The starting design is a 64-residue helical minibinder set against a bacterial 5'-nucleotidase.

Target sequence: MKAYELLIFDWDGTLMDSIGKIVRCMENTARVMALPIPSEQAVRDIIGLSMTEALQCLYPAGSVGEYQALREEYKQQFLQLDTTPSPLFSETPALLSQLRSEKYLLAVATGKARAGLERVLRETGLGEFFHASRSADEARSKPHPDMLQQLLAELKIAPERALMVGDSVHDLNMAACAGMDAIGVSYGAHSRERLHEAAPKAIIDTPLGLLHHL

Starting binder: MDAFGRRFWTNEEDRALYLRYSAEDKAKLQSTYKRIKESSDVKERSALYAEMRATLRRAEAAVQ

Modelled complex:
């Protein structure tokens, strides 16, 4: 009997090598708005949160209107102005194919907005692998367990039969709050050392490494 | 509510506050936002954002 029936993935930094683009887009957004440019580490620390919460962390003195302006500029940078490539990690398609052949339910829980998630699913052709998804605009921000609780309810899976896979402490903490096991990936937003602080069941160094823990 | 009001603001409470802005401030924000969306020049966008941020701060202060 398999330990898990449902595997829930973050997207950026977990399935897609997109951290560099996110950092570049935040830098360019700050430059255009004549705001202090955040360090790469500061940006990595907030990846996984909703955009609004991430911006509040980076610019705590901002006004409501200024956060909305930052969000709009970042969206334009990401979708139209920045040309940084964001490919899937090379092992991602093979991993998802293997998991589907083994009859796992697959889902996404992401800090992206729904429109952003739909775009990347279309561009990558991976939409058919996933049985369900939740985006930042459909739930409370990580690390609140809401996203996972909605997925568990929709798919009718007990939390102890589900596994979260993510690249940030926000993912791992969200899973703990939902009563779920979590595995960290070392190749995304947060370092192995930082991921250990959230006490995951394991940390893997490649996408296919997940198969050793199922 | 105008298209800017619906699109720029993400919750009802903020939209309600925006509706209380003066007609002058609303018109300025709408015009400046449109020009930002249409520009890819960094220097031009920076100047427009400085204008927009000043308008937002005045408008927010005026309704508090």
């Amino acid at each position: 009997m398999k330990a898990y029936e449902l595997l829930i993935f973050d997207w950026d930094g977990t399935l897609m090598d997109s951290i560099g683009k996110i950092v570049r887009c935040m830098e360019n957004t700050a430059r255009v708005m004549a705001l202090p440019i955040p360090s790469e580490q500061a940006v990595r620390d907030i990846i996984g949160l909703s955009m609004t919460e991430a911006l509040q962390c980076l610019y705590p003195a901002g006004s409501v209107g200024e956060y909305q302006a930052l969000r709009e500029e970042y969206k334009q940078q990401f979708l139209q102005l920045d040309t940084t490539p964001s490919p899937l990690f090379s092992e991602t398609p093979a991993l998802l194919s293997q998991l589907r052949s083994e009859k796992y339910l697959l889902a996404v829980a992401t800090g992206k907005a729904r429109a952003g998630l739909e775009r990347v699913l279309r561009e990558t052709g991976l939409g058919e692998f996933f049985h369900a998804s939740r985006s930042a605009d459909e739930a409370r921000s990580k690390p609140h367990p809401d996203m996972l609780q909605q997925l568990l309810a929709e798919l009718k899976i007990a939390p102890e039969r589900a596994l979260m896979v993510g690249d940030s402490v926000h993912d791992l903490n969200m899973a703990a709050c939902a009563g779920m096991d979590a595995i960290g990936v070392s190749y995304g937003a947060h370092s192995r050392e930082r991921l250990h602080e959230a006490a995951p069941k394991a940390i893997i160094d490649t996408p296919l490494g997940l198969l050793h823990h199922l | 509510m105008d298209a800017f009001g619906r699109r720029f603001w993400t919750n009802e409470e903020d939209r309600a506050l925006y509706l209380r802005y003066s007609a002058e401030d609303k018109a300025k924000l709408q015009s400046t936002y449109k020009r930002i969306k249409e520009s890819s020049d960094v220097k031009e966008r920076s100047a427009l954002y400085a204008e927009m941020r000043a308008t937002l701060r005045r408008a927010e202060a005026a309704v508090q």

The binder's fourth helix lies along the target helix running from Val64 to Gln76 and also reaches the target's Val32 to Leu35. Binder residues Phe8, Trp9 and Thr10 form a second patch around target Gln68. Nothing here is measured in a lab: the structures are predicted, and each effect is judged by how a model rates the interface. Every mutant is made from the incumbent, the best binder so far.

## Position 33

What happens on changing tyrosine 33 to leucine, where the binder's third helix hydrogen bonds to target Glu72?

Predicted binding is weaker, and the swap is dropped. The model cannot place this mutant reliably, but leucine has neither a flat ring nor a side-chain hydrogen bond donor, and either loss could matter beside a glutamate.

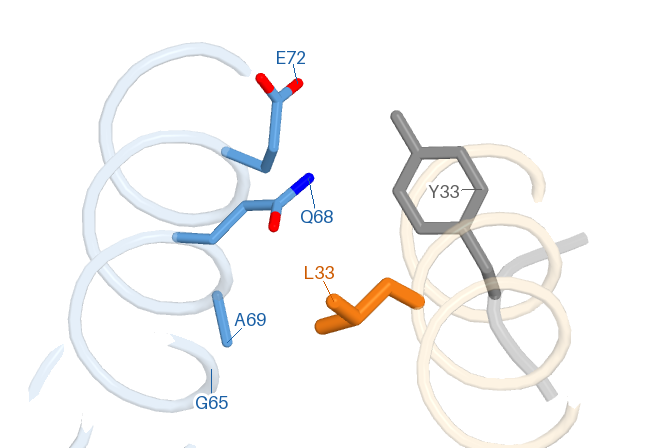
Tyrosine 33 (gray) to leucine (orange), with target Gly65, Gln68, Ala69 and Glu72 in blue. Here and below, any dashes link polar atoms that lie close in one sampled model; the text follows the consensus of the predictions, so the two can differ.

## Position 14

In the second helix, binder Asp14 rests against target Val64. How does aspartate 14 to glutamate fare?

The swap is expected to hurt, so the incumbent stays. No dependable pose emerges. Since the charge is unchanged, the extra length may be what fits poorly.

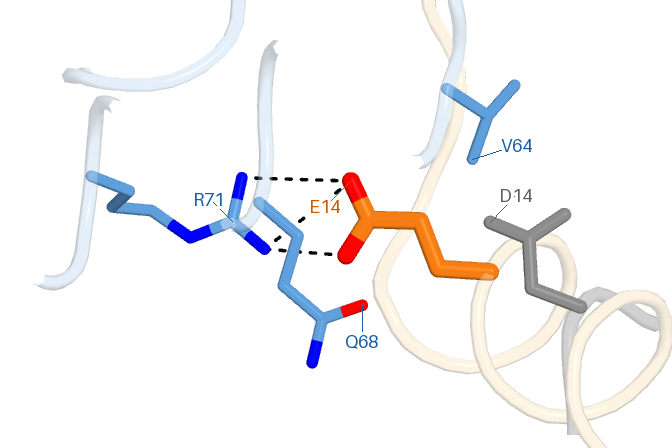
Aspartate 14 to glutamate, with target Val64, Gln68 and Arg71.

## Position 57

Binder Arg57, in the fourth helix, forms a salt bridge with target Glu66. What does arginine 57 to proline do?

Predicted affinity falls sharply, and the mutant's placement is uncertain. Proline removes the positive charge and lacks the backbone NH that a helix uses, so it may distort this helix too.

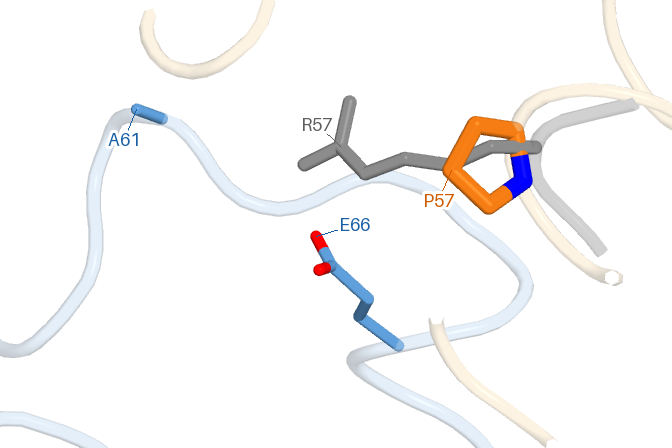
Arginine 57 to proline, with target Ala61 and Glu66.

## Positions 45, 49 and 60

What if the fourth helix takes arginine 45 to isoleucine, tyrosine 49 to phenylalanine and glutamate 60 to isoleucine? Binder Arg45 pairs with target Glu73 and hydrogen bonds to target Gln76. The tyrosine lies against target Val32, Met33 and Glu73, hydrogen bonding to the last, while binder Glu60 bonds to target Ser63 and the backbone of target Gly65.

This mutant is far less likely to bind, by the model, and has no trustworthy pose. Each swap strips a polar group from the interface, which probably contributes, though their effects cannot be separated.

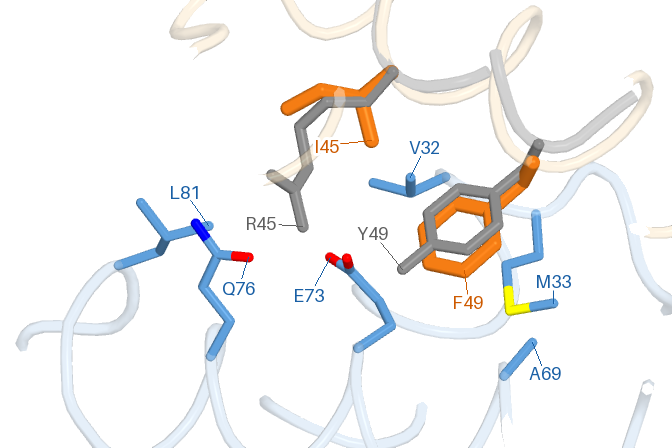
Tyrosine 49 to phenylalanine and arginine 45 to isoleucine, laid onto the earlier pose, with target residues including Val32, Met33, Glu73 and Gln76.

## Position 57 again

How does arginine 57 to serine fare at the salt bridge with target Glu66?

The modelled interface deteriorates, and the starting design remains the incumbent. The new contacts are uncertain, but a short, neutral serine presumably cannot replace arginine's reach and charge.

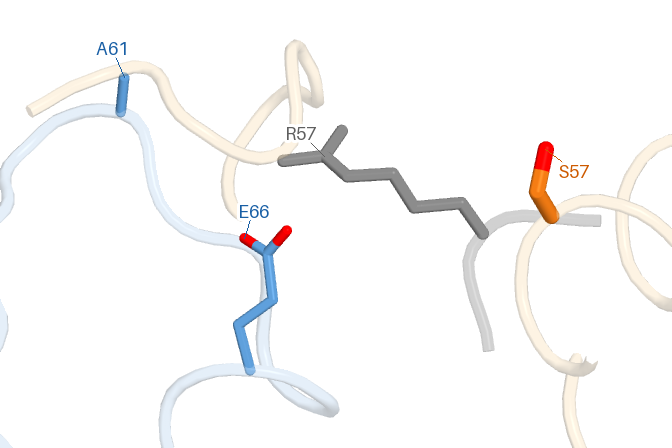
Arginine 57 to serine, with target Ala61 and Glu66.

## Position 53

From the fourth helix, binder Arg53 forms a salt bridge with target Glu66, leans on target Leu35 and hydrogen bonds to the backbone of target Met33. What follows from arginine 53 to tyrosine?

Predicted binding is much weaker, with no settled pose. Arginine seems to link two stretches of the target through its flexible stem and charged tip, a job poorly suited to a neutral ring.

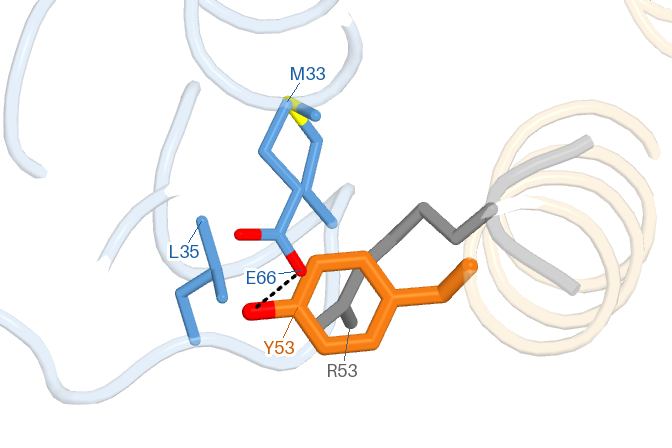
Arginine 53 to tyrosine, with target Met33, Leu35 and Glu66.

## Position 7

Binder Arg7, in the first helix, sits near the likewise positive target Lys75. What comes of arginine 7 to phenylalanine?

Predicted affinity rises, and this mutant becomes the incumbent. The new ring makes no lasting target contact, but the backbone of binder Phe8 gains a hydrogen bond to target Gln68. Removing charge repulsion may let this segment settle.

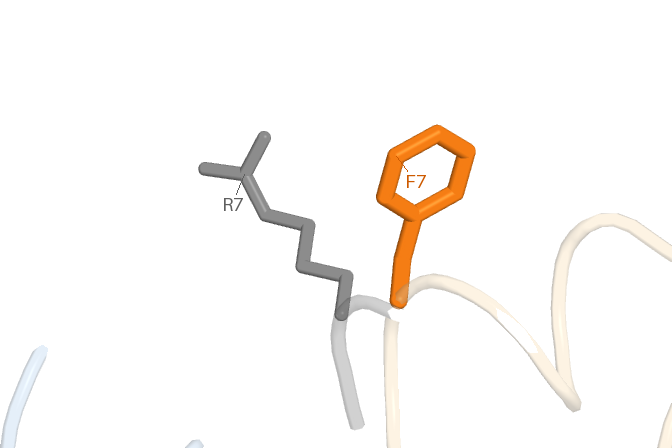
Arginine 7 to phenylalanine, with no target residue close enough to draw.

## Position 37

Binder Lys37, in the third helix, has no consistent contact with the target. Does lysine 37 to glutamine matter?

By the model, the mutant is less likely to bind, and it is set aside. Its pose is unreliable, and the contacts offer no explanation.

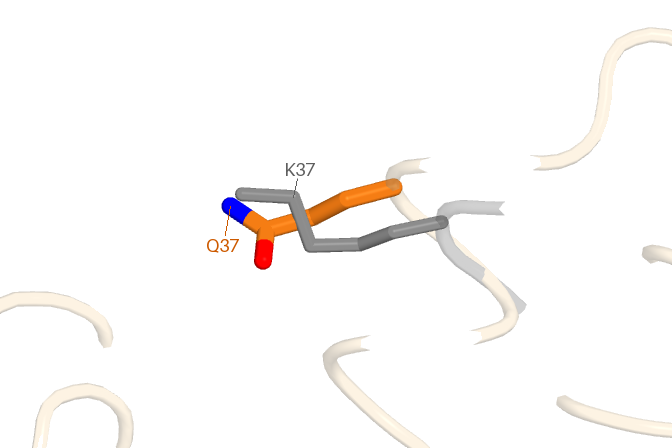
Lysine 37 to glutamine, with no target residue within drawing range.

## Positions 14, 33 and 37

What about combining aspartate 14 to alanine, tyrosine 33 to tryptophan and lysine 37 to glutamine? In the incumbent, the aspartate touches target Val64, the tyrosine only grazes target Glu72, and the lysine has no regular target partner.

The modelled interface improves, and all three swaps are carried forward. Binder Ala14 meets target Gln68 and binder Leu17 gains contact with target Val64, while the new tryptophan and glutamine hold no steady contacts. A smaller residue at 14 might let the second helix nestle in, but no single swap can be credited. The glutamine, unfavorable alone, may simply be riding along.

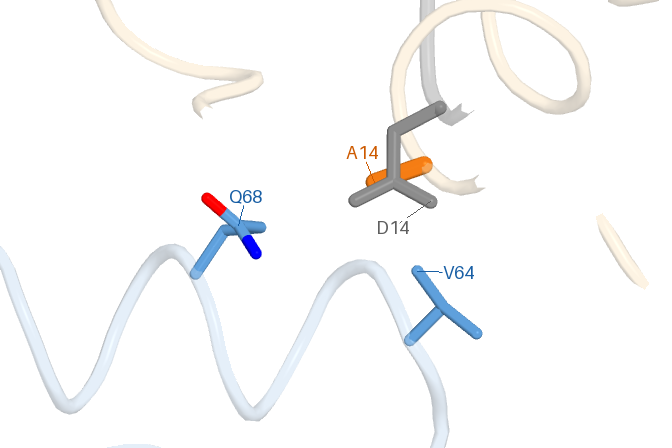
Aspartate 14 to alanine, with target Val64 and Gln68.

## Back to position 57

Binder Arg57 now only brushes target Glu66. What does arginine 57 to methionine do?

It is expected to hurt badly, so arginine stays. Methionine finds no stable partner, and binder Arg53 loses its contact with target Leu35. As with proline and serine, the missing positive charge is a plausible cause, even where the direct contact looks faint.

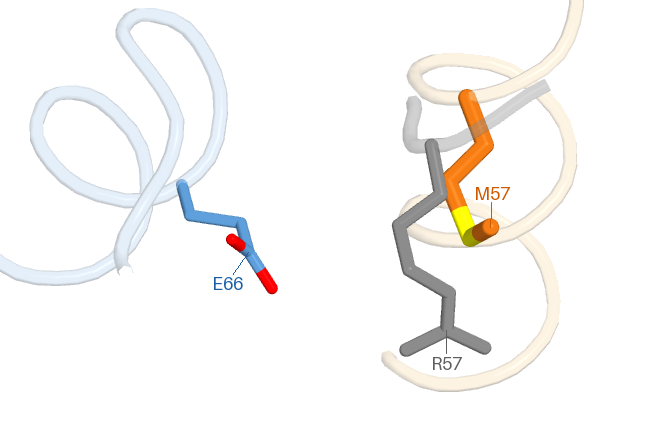
Arginine 57 to methionine, with target Glu66.

## Positions 17, 53 and 60

How do leucine 17 to phenylalanine, arginine 53 to phenylalanine and glutamate 60 to arginine fare together? The leucine touches target Val64, the old arginine engages target Met33, Leu35 and Glu66, and the glutamate bonds to target Ser63 and Gly65.

Predicted affinity falls steeply, and the model finds no convincing placement. Losing binder Arg53 could be enough, given the tyrosine result, but added bulk at 17 and reversed charge at 60 may contribute.

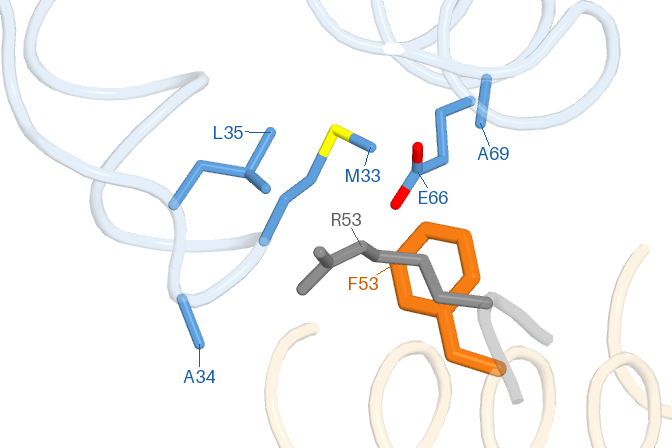
Arginine 53 to phenylalanine, with target Met33, Ala34, Leu35, Glu66 and Ala69.

## Position 45

Binder Arg45 still holds target Glu73 and Gln76. What is the effect of arginine 45 to histidine?

The modelled interface deteriorates severely. Histidine rests on target Val32 instead, while the binder's loop gains contacts, Thr10 with target Glu72 and Asn11 with target Gln68 and Arg71. These apparently cannot repay the salt bridge and hydrogen bond lost with the shorter, mostly neutral side chain.

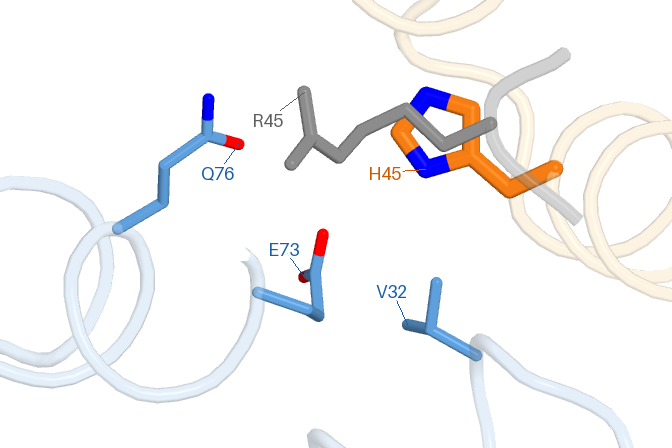
Arginine 45 to histidine, with target Val32, Glu73 and Gln76.

## Positions 14, 45 and 53

What results from alanine 14 to threonine, arginine 45 to serine and arginine 53 to tryptophan? The alanine touches target Gln68, and the arginines form their salt bridges with target Glu73 and Glu66, respectively.

Predicted binding is far weaker, and the incumbent stands. There is no reliable pose to read, but removing both arginines is the likely reason, as replacing either alone is already costly.

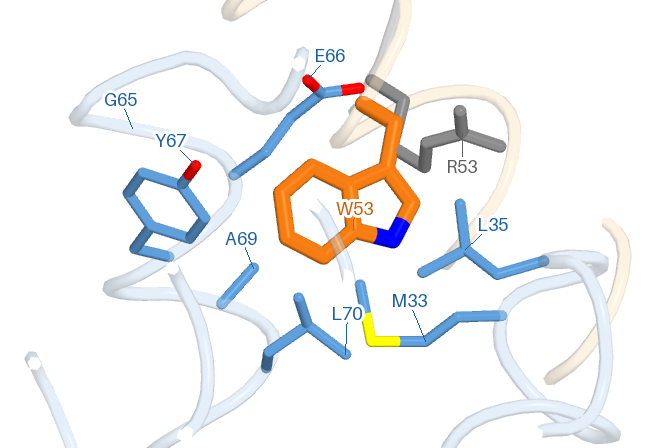
Arginine 53 to tryptophan, laid onto the earlier pose, with target residues including Met33, Leu35 and Glu66.

## Position 11

Asn11, in the binder's loop, makes glancing contact with target Gln68. How does asparagine 11 to histidine turn out?

The swap is expected to hurt and is not kept. Histidine hydrogen bonds to target Thr52, lies against target Arg71 and bonds through its backbone to target Gln68. These added contacts leave the decline unexplained.

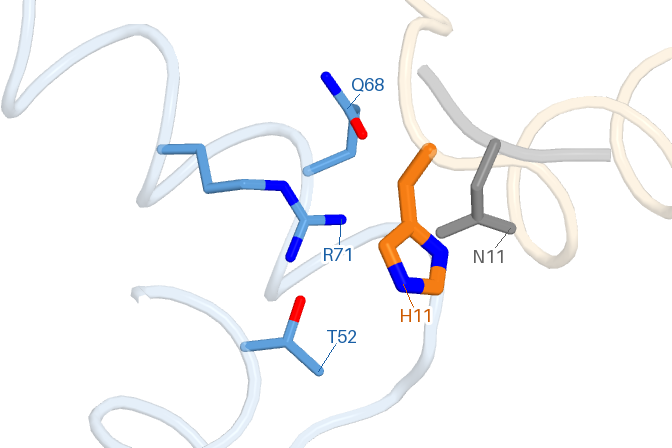
Asparagine 11 to histidine, with target Thr52, Gln68 and Arg71.

## Position 56

In the fourth helix, binder Leu56 covers target Gly65. What happens with leucine 56 to phenylalanine?

Predicted binding is stronger, making this the incumbent. The ring spans target Gly65 and Glu66, although binder Glu60 loses its hydrogen bond to target Ser63. Glycine leaves the helix backbone exposed, and a broad, flat ring probably covers it better.

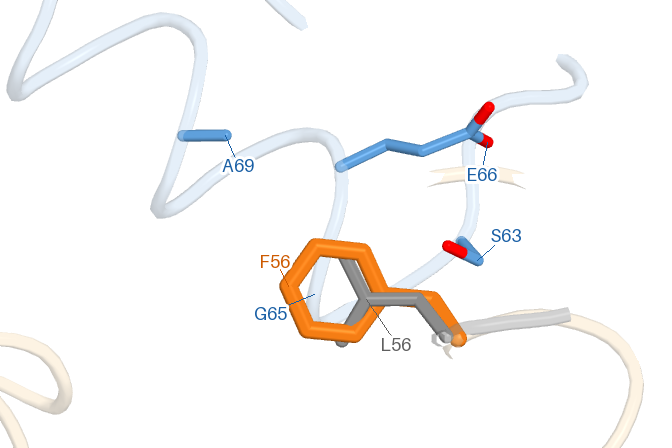
Leucine 56 to phenylalanine, with target Ser63, Gly65, Glu66 and Ala69.

## Position 8

Binder Phe8, in the first helix, lies across target Gln68, Ala69 and Glu72. What does phenylalanine 8 to leucine change?

Predicted affinity falls, so the ring is retained. Leucine keeps no steady hold, and binder Trp9 loses its contacts with target Val64, Gly65 and Gln68, while binder Phe7 moves onto target Gln68 and Ala69. This suggests that the ring at 8 also positions its neighbors.

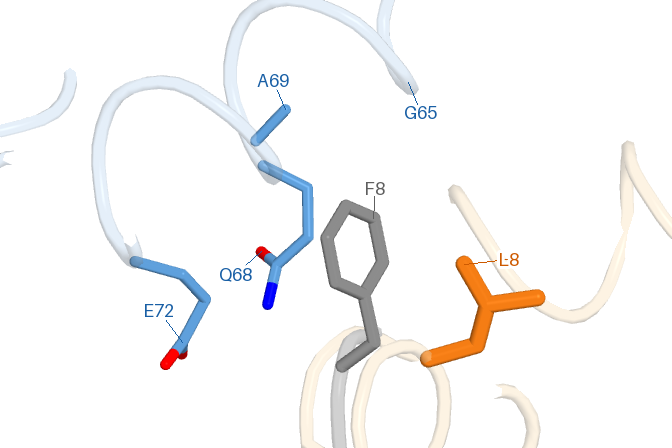
Phenylalanine 8 to leucine, with target Gly65, Gln68, Ala69 and Glu72.

## Position 50

Binder Ala50 sits in the fourth helix without a persistent target contact. What about alanine 50 to lysine?

The mutant is more likely to bind, by the model, and takes over as incumbent. Lysine reaches target Ala34. No salt bridge appears, so the gain may come from its long hydrocarbon stem extending the contact surface.

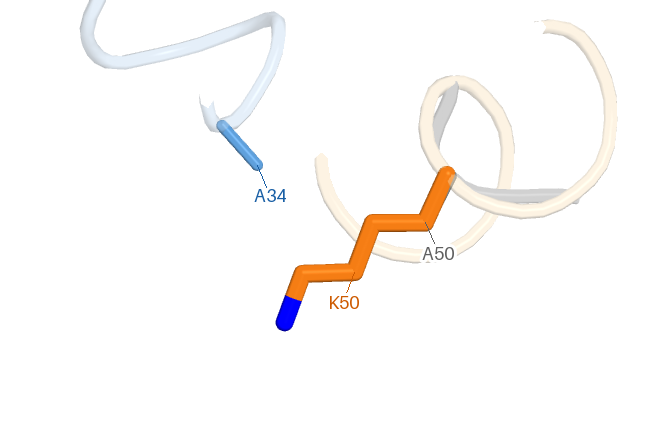
Alanine 50 to lysine, with target Ala34.

## Position 33 again

Binder Trp33 now rests against target Glu72. How does tryptophan 33 to histidine compare?

Predicted affinity is about unchanged, and tryptophan stays. Histidine keeps the contact and adds a hydrogen bond to the same glutamate, perhaps offsetting its smaller surface.

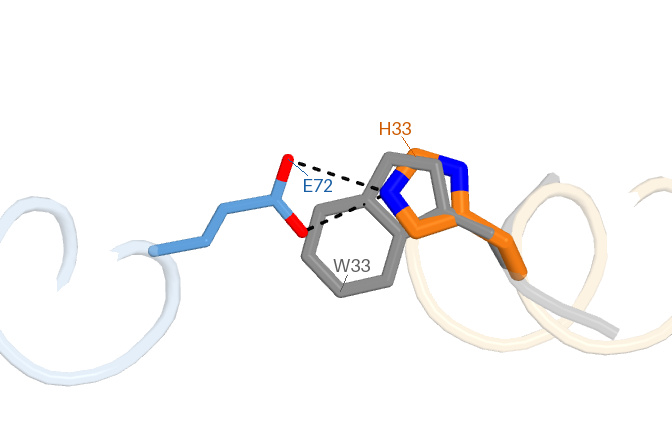
Tryptophan 33 to histidine, with target Glu72.

## What this target wants

The best design overall: MDAFGRFFWTNEEARALYLRYSAEDKAKLQSTWKRIQESSDVKERSALYKEMRATFRRAEAAVQ

It carries Phe7, Ala14, Trp33, Gln37, Lys50 and Phe56. Its predicted binding is far stronger than that of the starting design, and the model is confident in its interface.

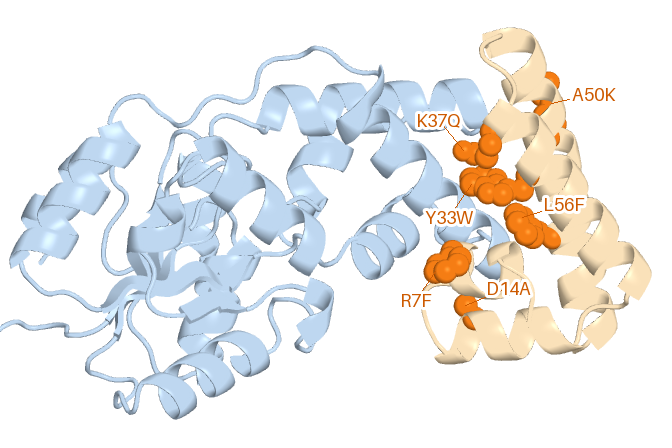
The whole final complex, with the target pale blue, the binder pale orange and side chains that differ from the start as orange spheres.

The predictions favor arginines at binder positions 45, 53 and 57, the first facing target Glu73 and the others target Glu66. Along the same helix, they prefer phenylalanine at 56 over target Gly65 and the long lysine at 50 beside target Ala34. Binder Ser46, Tyr49 and Glu60 add hydrogen bonds, though none is tested alone.

Around target Gln68, the predictions favor keeping binder Phe8, which appears to seat the loop holding Trp9 and Thr10. A small residue at binder position 14 and a ring able to donate a hydrogen bond at 33 look suitable, on less direct evidence.

By the model, the things to avoid are neutral replacements for the three arginines, proline in the fourth helix, leucine at 8 or 33, histidine at 11, glutamate at 14 and, probably, a positive charge at 7 next to target Lys75.